# Designing a nanobody against 6-carboxy-5,6,7,8-tetrahydropterin synthase

The chemical problem at this site is a mixed surface made mostly of loops. Nonpolar side chains lie among charged groups and exposed backbone, so a binder must cover the greasy parts without burying polar atoms that have no partner. The target is 6-carboxy-5,6,7,8-tetrahydropterin synthase from Phycisphaerae, and the binder is a 118-residue nanobody (VHH).

Target sequence: MDGPLSYTRNMFELEVSHRFSAAHAVTVGGVREELHGHDWRVTVTVRGPRLDEEDLLVDFHVVETSLKDVVAPFSGRTINGVPPFDRLHPTAERIAEHVATRLDPTIPEGCEIASVAVEEAPGCIARWLPAPK

Starting nanobody: EVQLQESGGGLVQAGGSLRLSCAASGSTFSLNTFGWYRQAPGKQREVVAVILVNDGTLYVDSVKGRFTISRDNAKNTVYLQMNSLKPEDTAVYYCNVNSVRDPNYFEWGKGTLVTVSS

In silico complex, binder last:
Amino acid sequence: MDGPLSYTRNMFELEVSHRFSAAHAVTVGGVREELHGHDWRVTVTVRGPRLDEEDLLVDFHVVETSLKDVVAPFSGRTINGVPPFDRLHPTAERIAEHVATRLDPTIPEGCEIASVAVEEAPGCIARWLPAPK
Amino acid sequence: EVQLQESGGGLVQAGGSLRLSCAASGSTFSLNTFGWYRQAPGKQREVVAVILVNDGTLYVDSVKGRFTISRDNAKNTVYLQMNSLKPEDTAVYYCNVNSVRDPNYFEWGKGTLVTVSS
Repeated sequence: MDGPLSYTRNMFELEVSHRFSAAHAVTVGGVREELHGHDWRVTVTVRGPRLDEEDLLVDFHVVETSLKDVVAPFSGRTINGVPPFDRLHPTAERIAEHVATRLDPTIPEGCEIASVAVEEAPGCIARWLPAPK
Repeated sequence: EVQLQESGGGLVQAGGSLRLSCAASGSTFSLNTFGWYRQAPGKQREVVAVILVNDGTLYVDSVKGRFTISRDNAKNTVYLQMNSLKPEDTAVYYCNVNSVRDPNYFEWGKGTLVTVSS
């Protein structure tokens, strides 16, 4: 069984994943790709040291809904042309950064986004991490 | 609200041409990205071509060189010129709109059927 004060010595993490289908085109090695589709998976990890009065770090449903809302403009469509991808290449790295930026204001005080992982294809994952501090 | 109305579908012989139109209602046409998508029977909807706000165009590989997406801002209309049609191009074609100013603004048209006979 866990130690008597485990909640006072550990960080807690929640992970929420959402899948969506979308097409994109990027430039790799100076060569412009044609449009092609992927089944994307986005995984957000939220962490913090404290649970609330119901022993929750954060409500999964809130995080899940927020994640769905952030990616809704892409779902079933093409990522190119949807801000900021009207000016940036929609690489897995930039998509991860975008999700992190859009979710950050929705994260409760005392919690932070630990990472955003974007899987473009099985085993092909780009991960955004917050700067060390 | 936006409404999208596709037209120009029909029956055509392989090697022929069709021009699809997508009329959009709304005051911000030039601030939108438009796309053409298609769905063959029993298959998932797939992207065909996209036209960006800056008039940049993107195509799926299977239609590049045969299909051309364009728009006329004065008529609030997006076009898909389809040349050298193949039976594999048979599908319901859908127009789609996404707003650059409001990322949550999107809409699909009702679709127009294109049938390419061999």

Residues are numbered sequentially along each chain, not by an antibody scheme. All structures and binding outcomes here are computer predictions rather than measurements.

In the starting model, binder V47, V50 and L58 gather around target L35, and the backbone of binder Y59 hydrogen-bonds to the backbone of that leucine. Binder Y37, F106 and W108 lie against target R77, with Y37 also hydrogen-bonding to target T78. Binder L52 meets target N80, and binder K64 forms a salt bridge with target E34. Each variant is built on, and compared with, the parent sequence, meaning the best design so far.

## Around target R77 and L35

Variant Y59→D with N98→D behaves in the model as a severely compromised binder. In the parent, binder Y59 in CDR2 holds target L35 through its backbone, while N98 in CDR3 only grazes target P73, R77 and V82. The variant yields no reliable complex, so we cannot read its new contacts. An aspartate near an arginine may look attractive, but a partly buried charge is costly unless it is well paired. Either swap could be responsible, and neither is kept.

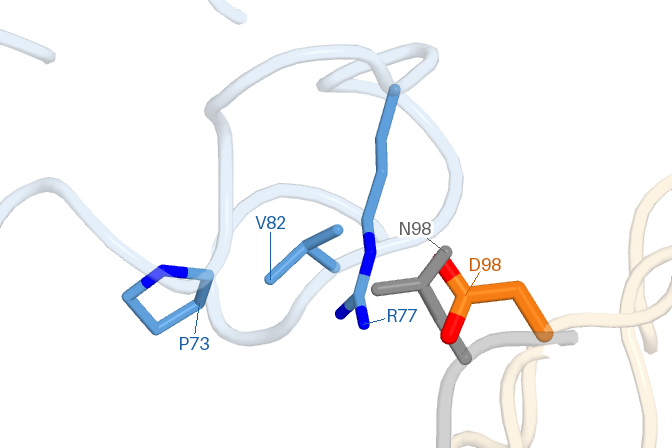
Binder swap N98→D near target P73, R77 and V82, with the old side chain in gray, the new one in orange and target residues in blue. Here and below, any dashes link polar atoms that lie close in one sampled model; a bond that most other predictions lack is treated as absent in the text.

For N98→F alone, computed affinity falls far below that of the parent sequence. The asparagine's light contact with target P73, R77 and V82 gives way to a complex that cannot be placed with confidence. A rigid ring may be too bulky here, and it offers no polar group to the surroundings.

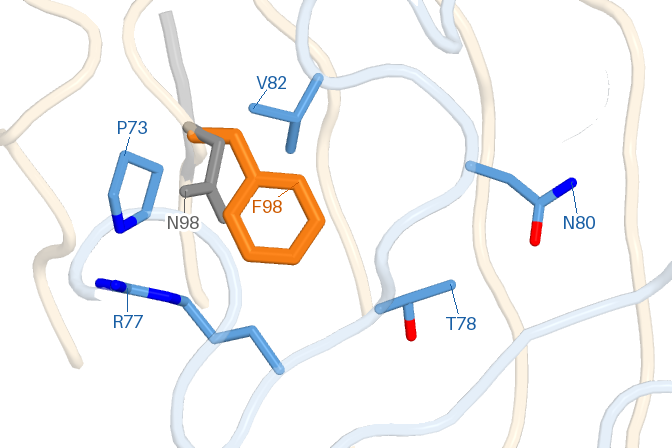
Binder swap N98→F, overlaid on the parent's pose, with target P73, R77, T78, N80 and V82.

Predicted affinity for the V50→F variant goes down sharply. Binder V50, in CDR2, normally rests against target L35 and T78; with phenylalanine, no dependable pose emerges. Both side chains are hydrophobic, so the likely problem is fitting a ring into a space that valine already fills.

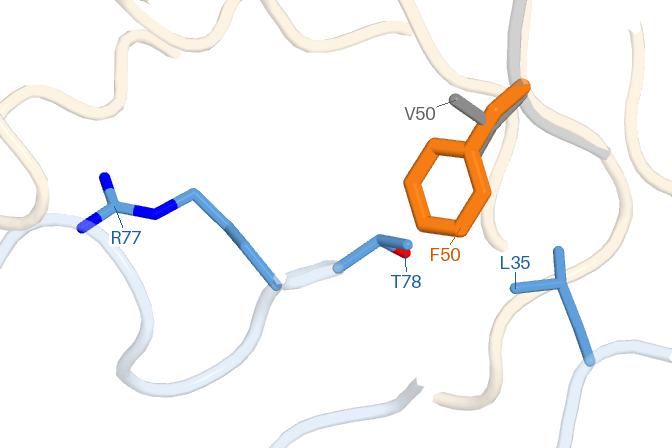
Binder swap V50→F, overlaid on the parent's pose, with target L35, R77 and T78.

Variant N98→Q behaves as an improved binder in the prediction. Where asparagine hardly reaches the target, glutamine hydrogen-bonds to target R77 and packs against R77 and V82. It keeps the neutral amide and adds a methylene, which plausibly supplies the missing reach without the bulk of a ring. Q98 enters the parent sequence.

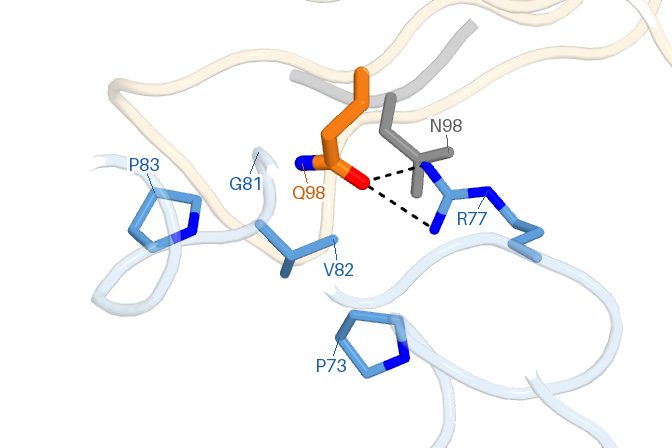
Binder swap N98→Q with target P73, R77, G81, V82 and P83.

In silico, pairing V50→L with F106→I lowers expected affinity drastically. In the parent, binder V50 contacts target L35 and T78, and F106 in CDR3 covers target A72, P73 and R77. The variant has no trustworthy pose. Leucine could crowd the first site, while isoleucine removes a flat face suited to lying against proline and arginine. We cannot separate these effects, and both swaps are dropped.

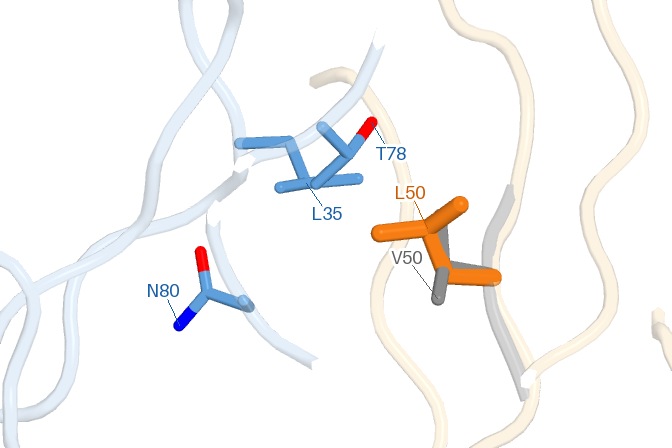
Binder swap V50→L, overlaid on the parent's pose, with target L35, T78 and N80.

Predicted affinity for Y59→N with S99→W drops steeply. Binder N59 preserves the backbone hydrogen bond to target L35. In CDR3, S99 just brushes target P83, and the tryptophan replacing it finds no lasting contact.

Elsewhere, binder N96 gains contact with target R77 and Q98 bonds to the backbone of target P73, but binder V50 and V60 both lose touch with L35. Looser packing around that leucine may contribute, though we cannot assign it to either swap. The parent stands.

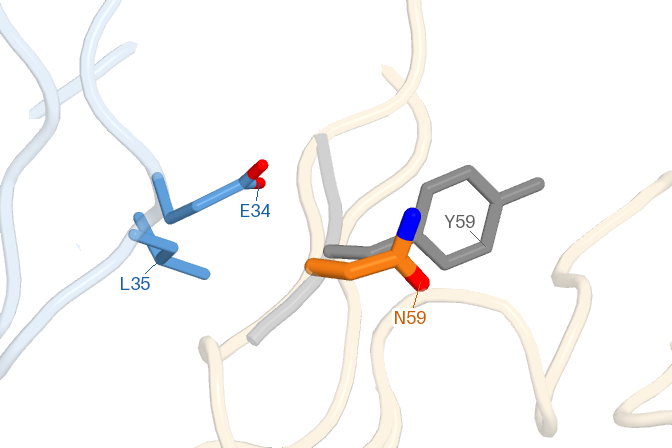
Binder swap Y59→N with target E34 and L35.

## The edges of the site

Variant G56→E with Y105→L behaves as a stronger predicted binder. Neither G56 in CDR2 nor Y105 in CDR3 has a stable contact with the target in the parent. The new E56 forms a salt bridge with target R32, whereas L105 still has no steady partner.

Glutamate offers both reach and a complementary charge, so the salt bridge is the natural explanation. That remains an inference, because the swaps are never tested apart. Both are carried forward.

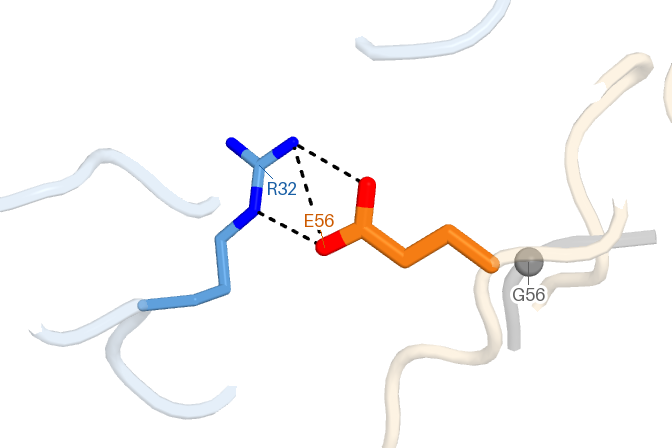
Binder swap G56→E with target R32.

The T33→W variant's computed affinity declines greatly relative to the parent sequence. Binder T33, in CDR1, sits against target G81, and tryptophan extends that contact to V82 and P83. Binder D61 also comes against target E34, a like charge. Meanwhile binder Q98 loses its hydrogen bond to target R77 and its contact with V82, and binder V100 leaves target D86. The large ring may fit poorly against this loop, even though it touches more of it.

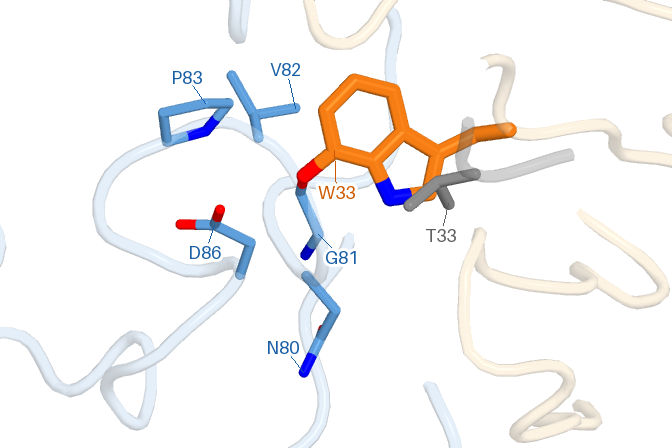
Binder swap T33→W with target N80, G81, V82, P83 and D86.

Predicted affinity for the P103→W variant goes down. Binder P103, in CDR3, lies against target P73 and P83. Tryptophan keeps P73 and reaches target D69, V70 and R102, but gives up P83, and binder V50 loses contact with target L35. Proline restricts the backbone, so replacing it may alter the loop's shape and shift the way the nanobody sits. The parent keeps its proline.

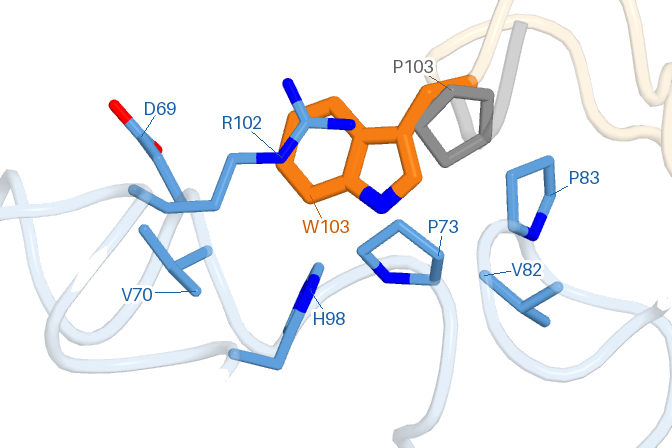
Binder swap P103→W with target D69, V70, P73, V82, P83, H98 and R102.

## Backbone contacts at target L35 and G81

Variant Y59→F behaves in the model much like the parent sequence. Binder F59 makes the same backbone hydrogen bond to target L35 as tyrosine. The swap removes only the ring hydroxyl, which has no part in that bond. With no clear gain, Y59 stays.

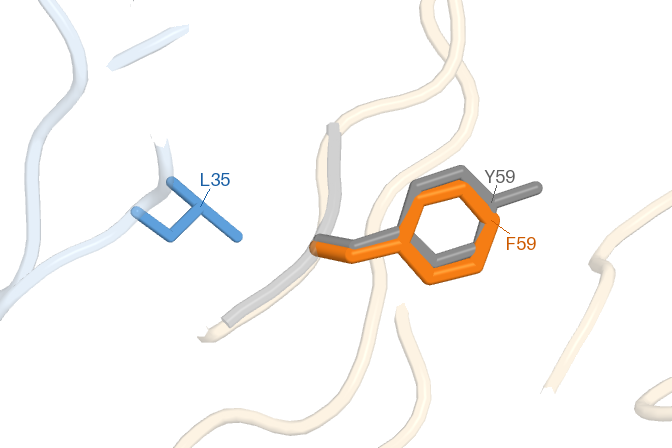
Binder swap Y59→F with target L35.

In silico, the T33→N variant's expected affinity improves over the parent's. Threonine simply packs against target G81, whereas asparagine hydrogen-bonds to its backbone. Glycine has no side chain to shield that backbone, making it an accessible partner for a small amide. Binder L52 also gains contact with target G81, N96 with target R77, and D61 with target E34.

Notice that binder Q98 loses its hold on target R77 and V82, and V100 leaves target D86, just as with T33→W. Those losses alone therefore cannot explain why tryptophan fares badly; size and hydrogen bonding at position 33 are more likely to matter. N33 joins the parent sequence.

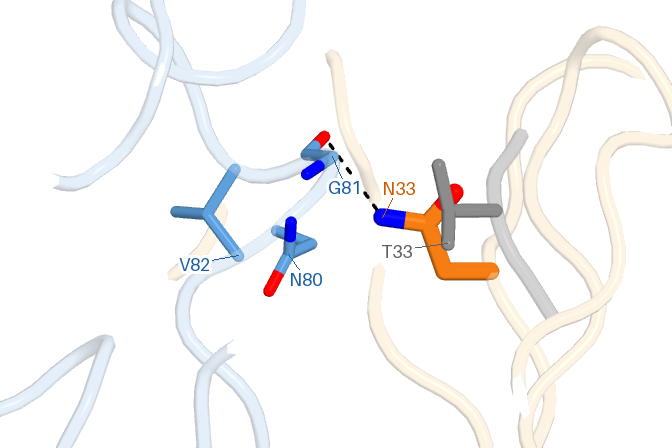
Binder swap T33→N with target N80, G81 and V82.

Predicted affinity stays about the same when Y59→F is made on this new parent. The backbone bond to target L35 persists, although neighboring binder V60 no longer packs against the leucine. Again the hydroxyl appears dispensable, and the parent is unchanged.

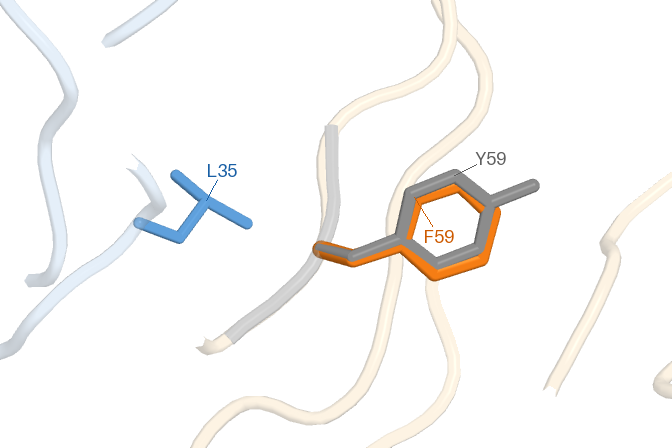
Binder swap Y59→F, on the parent carrying N33, with target L35.

## Side chains facing target T78, R77 and L35

Variant V50→I behaves as a heavily compromised binder in the prediction. Isoleucine touches target L35 and T78, as valine does. The changes appear farther away: binder L52 loses target N80, and binder N96 and W108 lose target R77. One extra methylene may be enough to wedge the surfaces apart. This fits the phenylalanine and leucine variants too, although leucine comes with a second swap. V50 is retained.

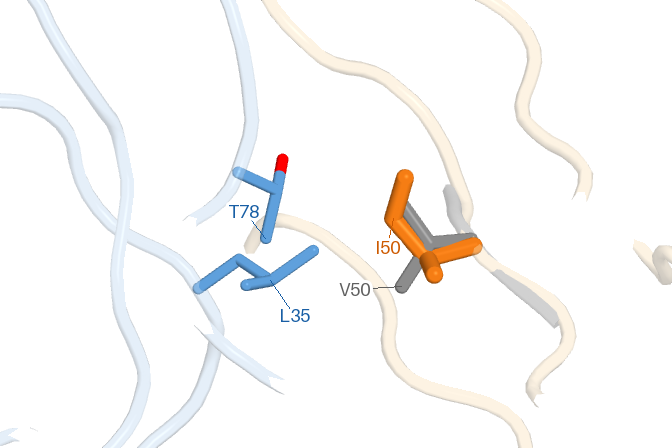
Binder swap V50→I with target L35 and T78.

The N96→E variant's computed affinity is on par with the parent's. Binder position 96, in CDR3, packs against target R77 with either side chain, and no salt bridge appears. Opposite charges seem to need suitable geometry as well as proximity, and N96 stays.

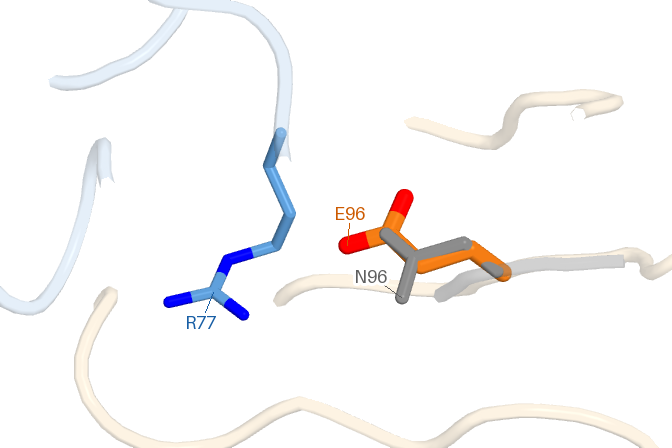
Binder swap N96→E with target R77.

Predicted affinity for the Y59→H variant is essentially unchanged. Histidine, like tyrosine, leaves the binder's backbone bonded to target L35. A smaller, more polar ring is apparently tolerated when the contact runs through the main chain, but it offers no advantage and is not adopted.

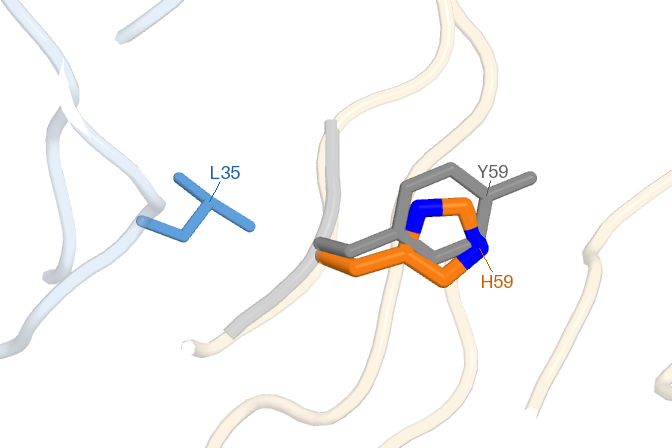
Binder swap Y59→H with target L35.

## The whole interface

The best design carries T33→N, G56→E, N98→Q and Y105→L. It is predicted to bind far better than the starting nanobody, and its interface is modelled with confidence.

Final nanobody: EVQLQESGGGLVQAGGSLRLSCAASGSTFSLNNFGWYRQAPGKQREVVAVILVNDETLYVDSVKGRFTISRDNAKNTVYLQMNSLKPEDTAVYYCNVQSVRDPNLFEWGKGTLVTVSS

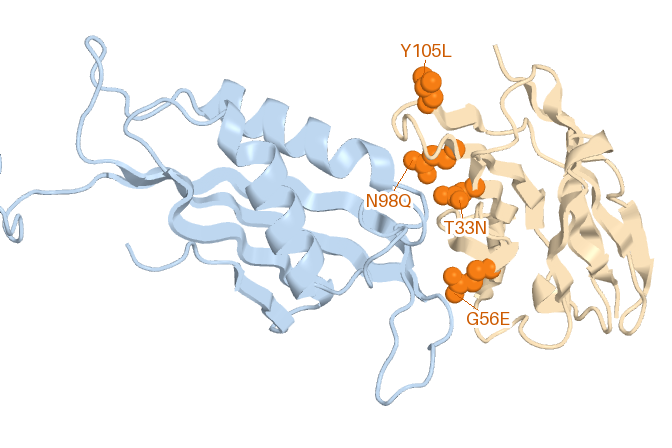
The final complex, with the target in pale blue, the binder in pale orange and the side chains that differ from the start as orange spheres.

The predictions favor a closely fitted hydrophobic patch around target L35, formed by binder V47, V50, L58 and V60. Position 50 favors valine over every larger residue tried. Position 59 contributes its backbone and accepts tyrosine, phenylalanine or histidine. Around target R77, the model retains binder Y37, F106 and W108, with Y37 bonded to target T78, though no variant tests these aromatics individually.

Around these patches, the predictions favor polar side chains that reach a specific partner. Binder N33 meets the backbone of target G81, and Q98 ends up bonded to the backbone of target P73. Binder E56 pairs with target R32, although its benefit is not separated from that of L105, and K64 keeps its salt bridge to target E34.

The main thing to avoid, on these predictions, is added bulk: anything larger than valine at binder position 50, phenylalanine at 98, or tryptophan at 33 or in place of P103. This target appears to favor a snug nonpolar fit, bordered by well-placed amides and charges.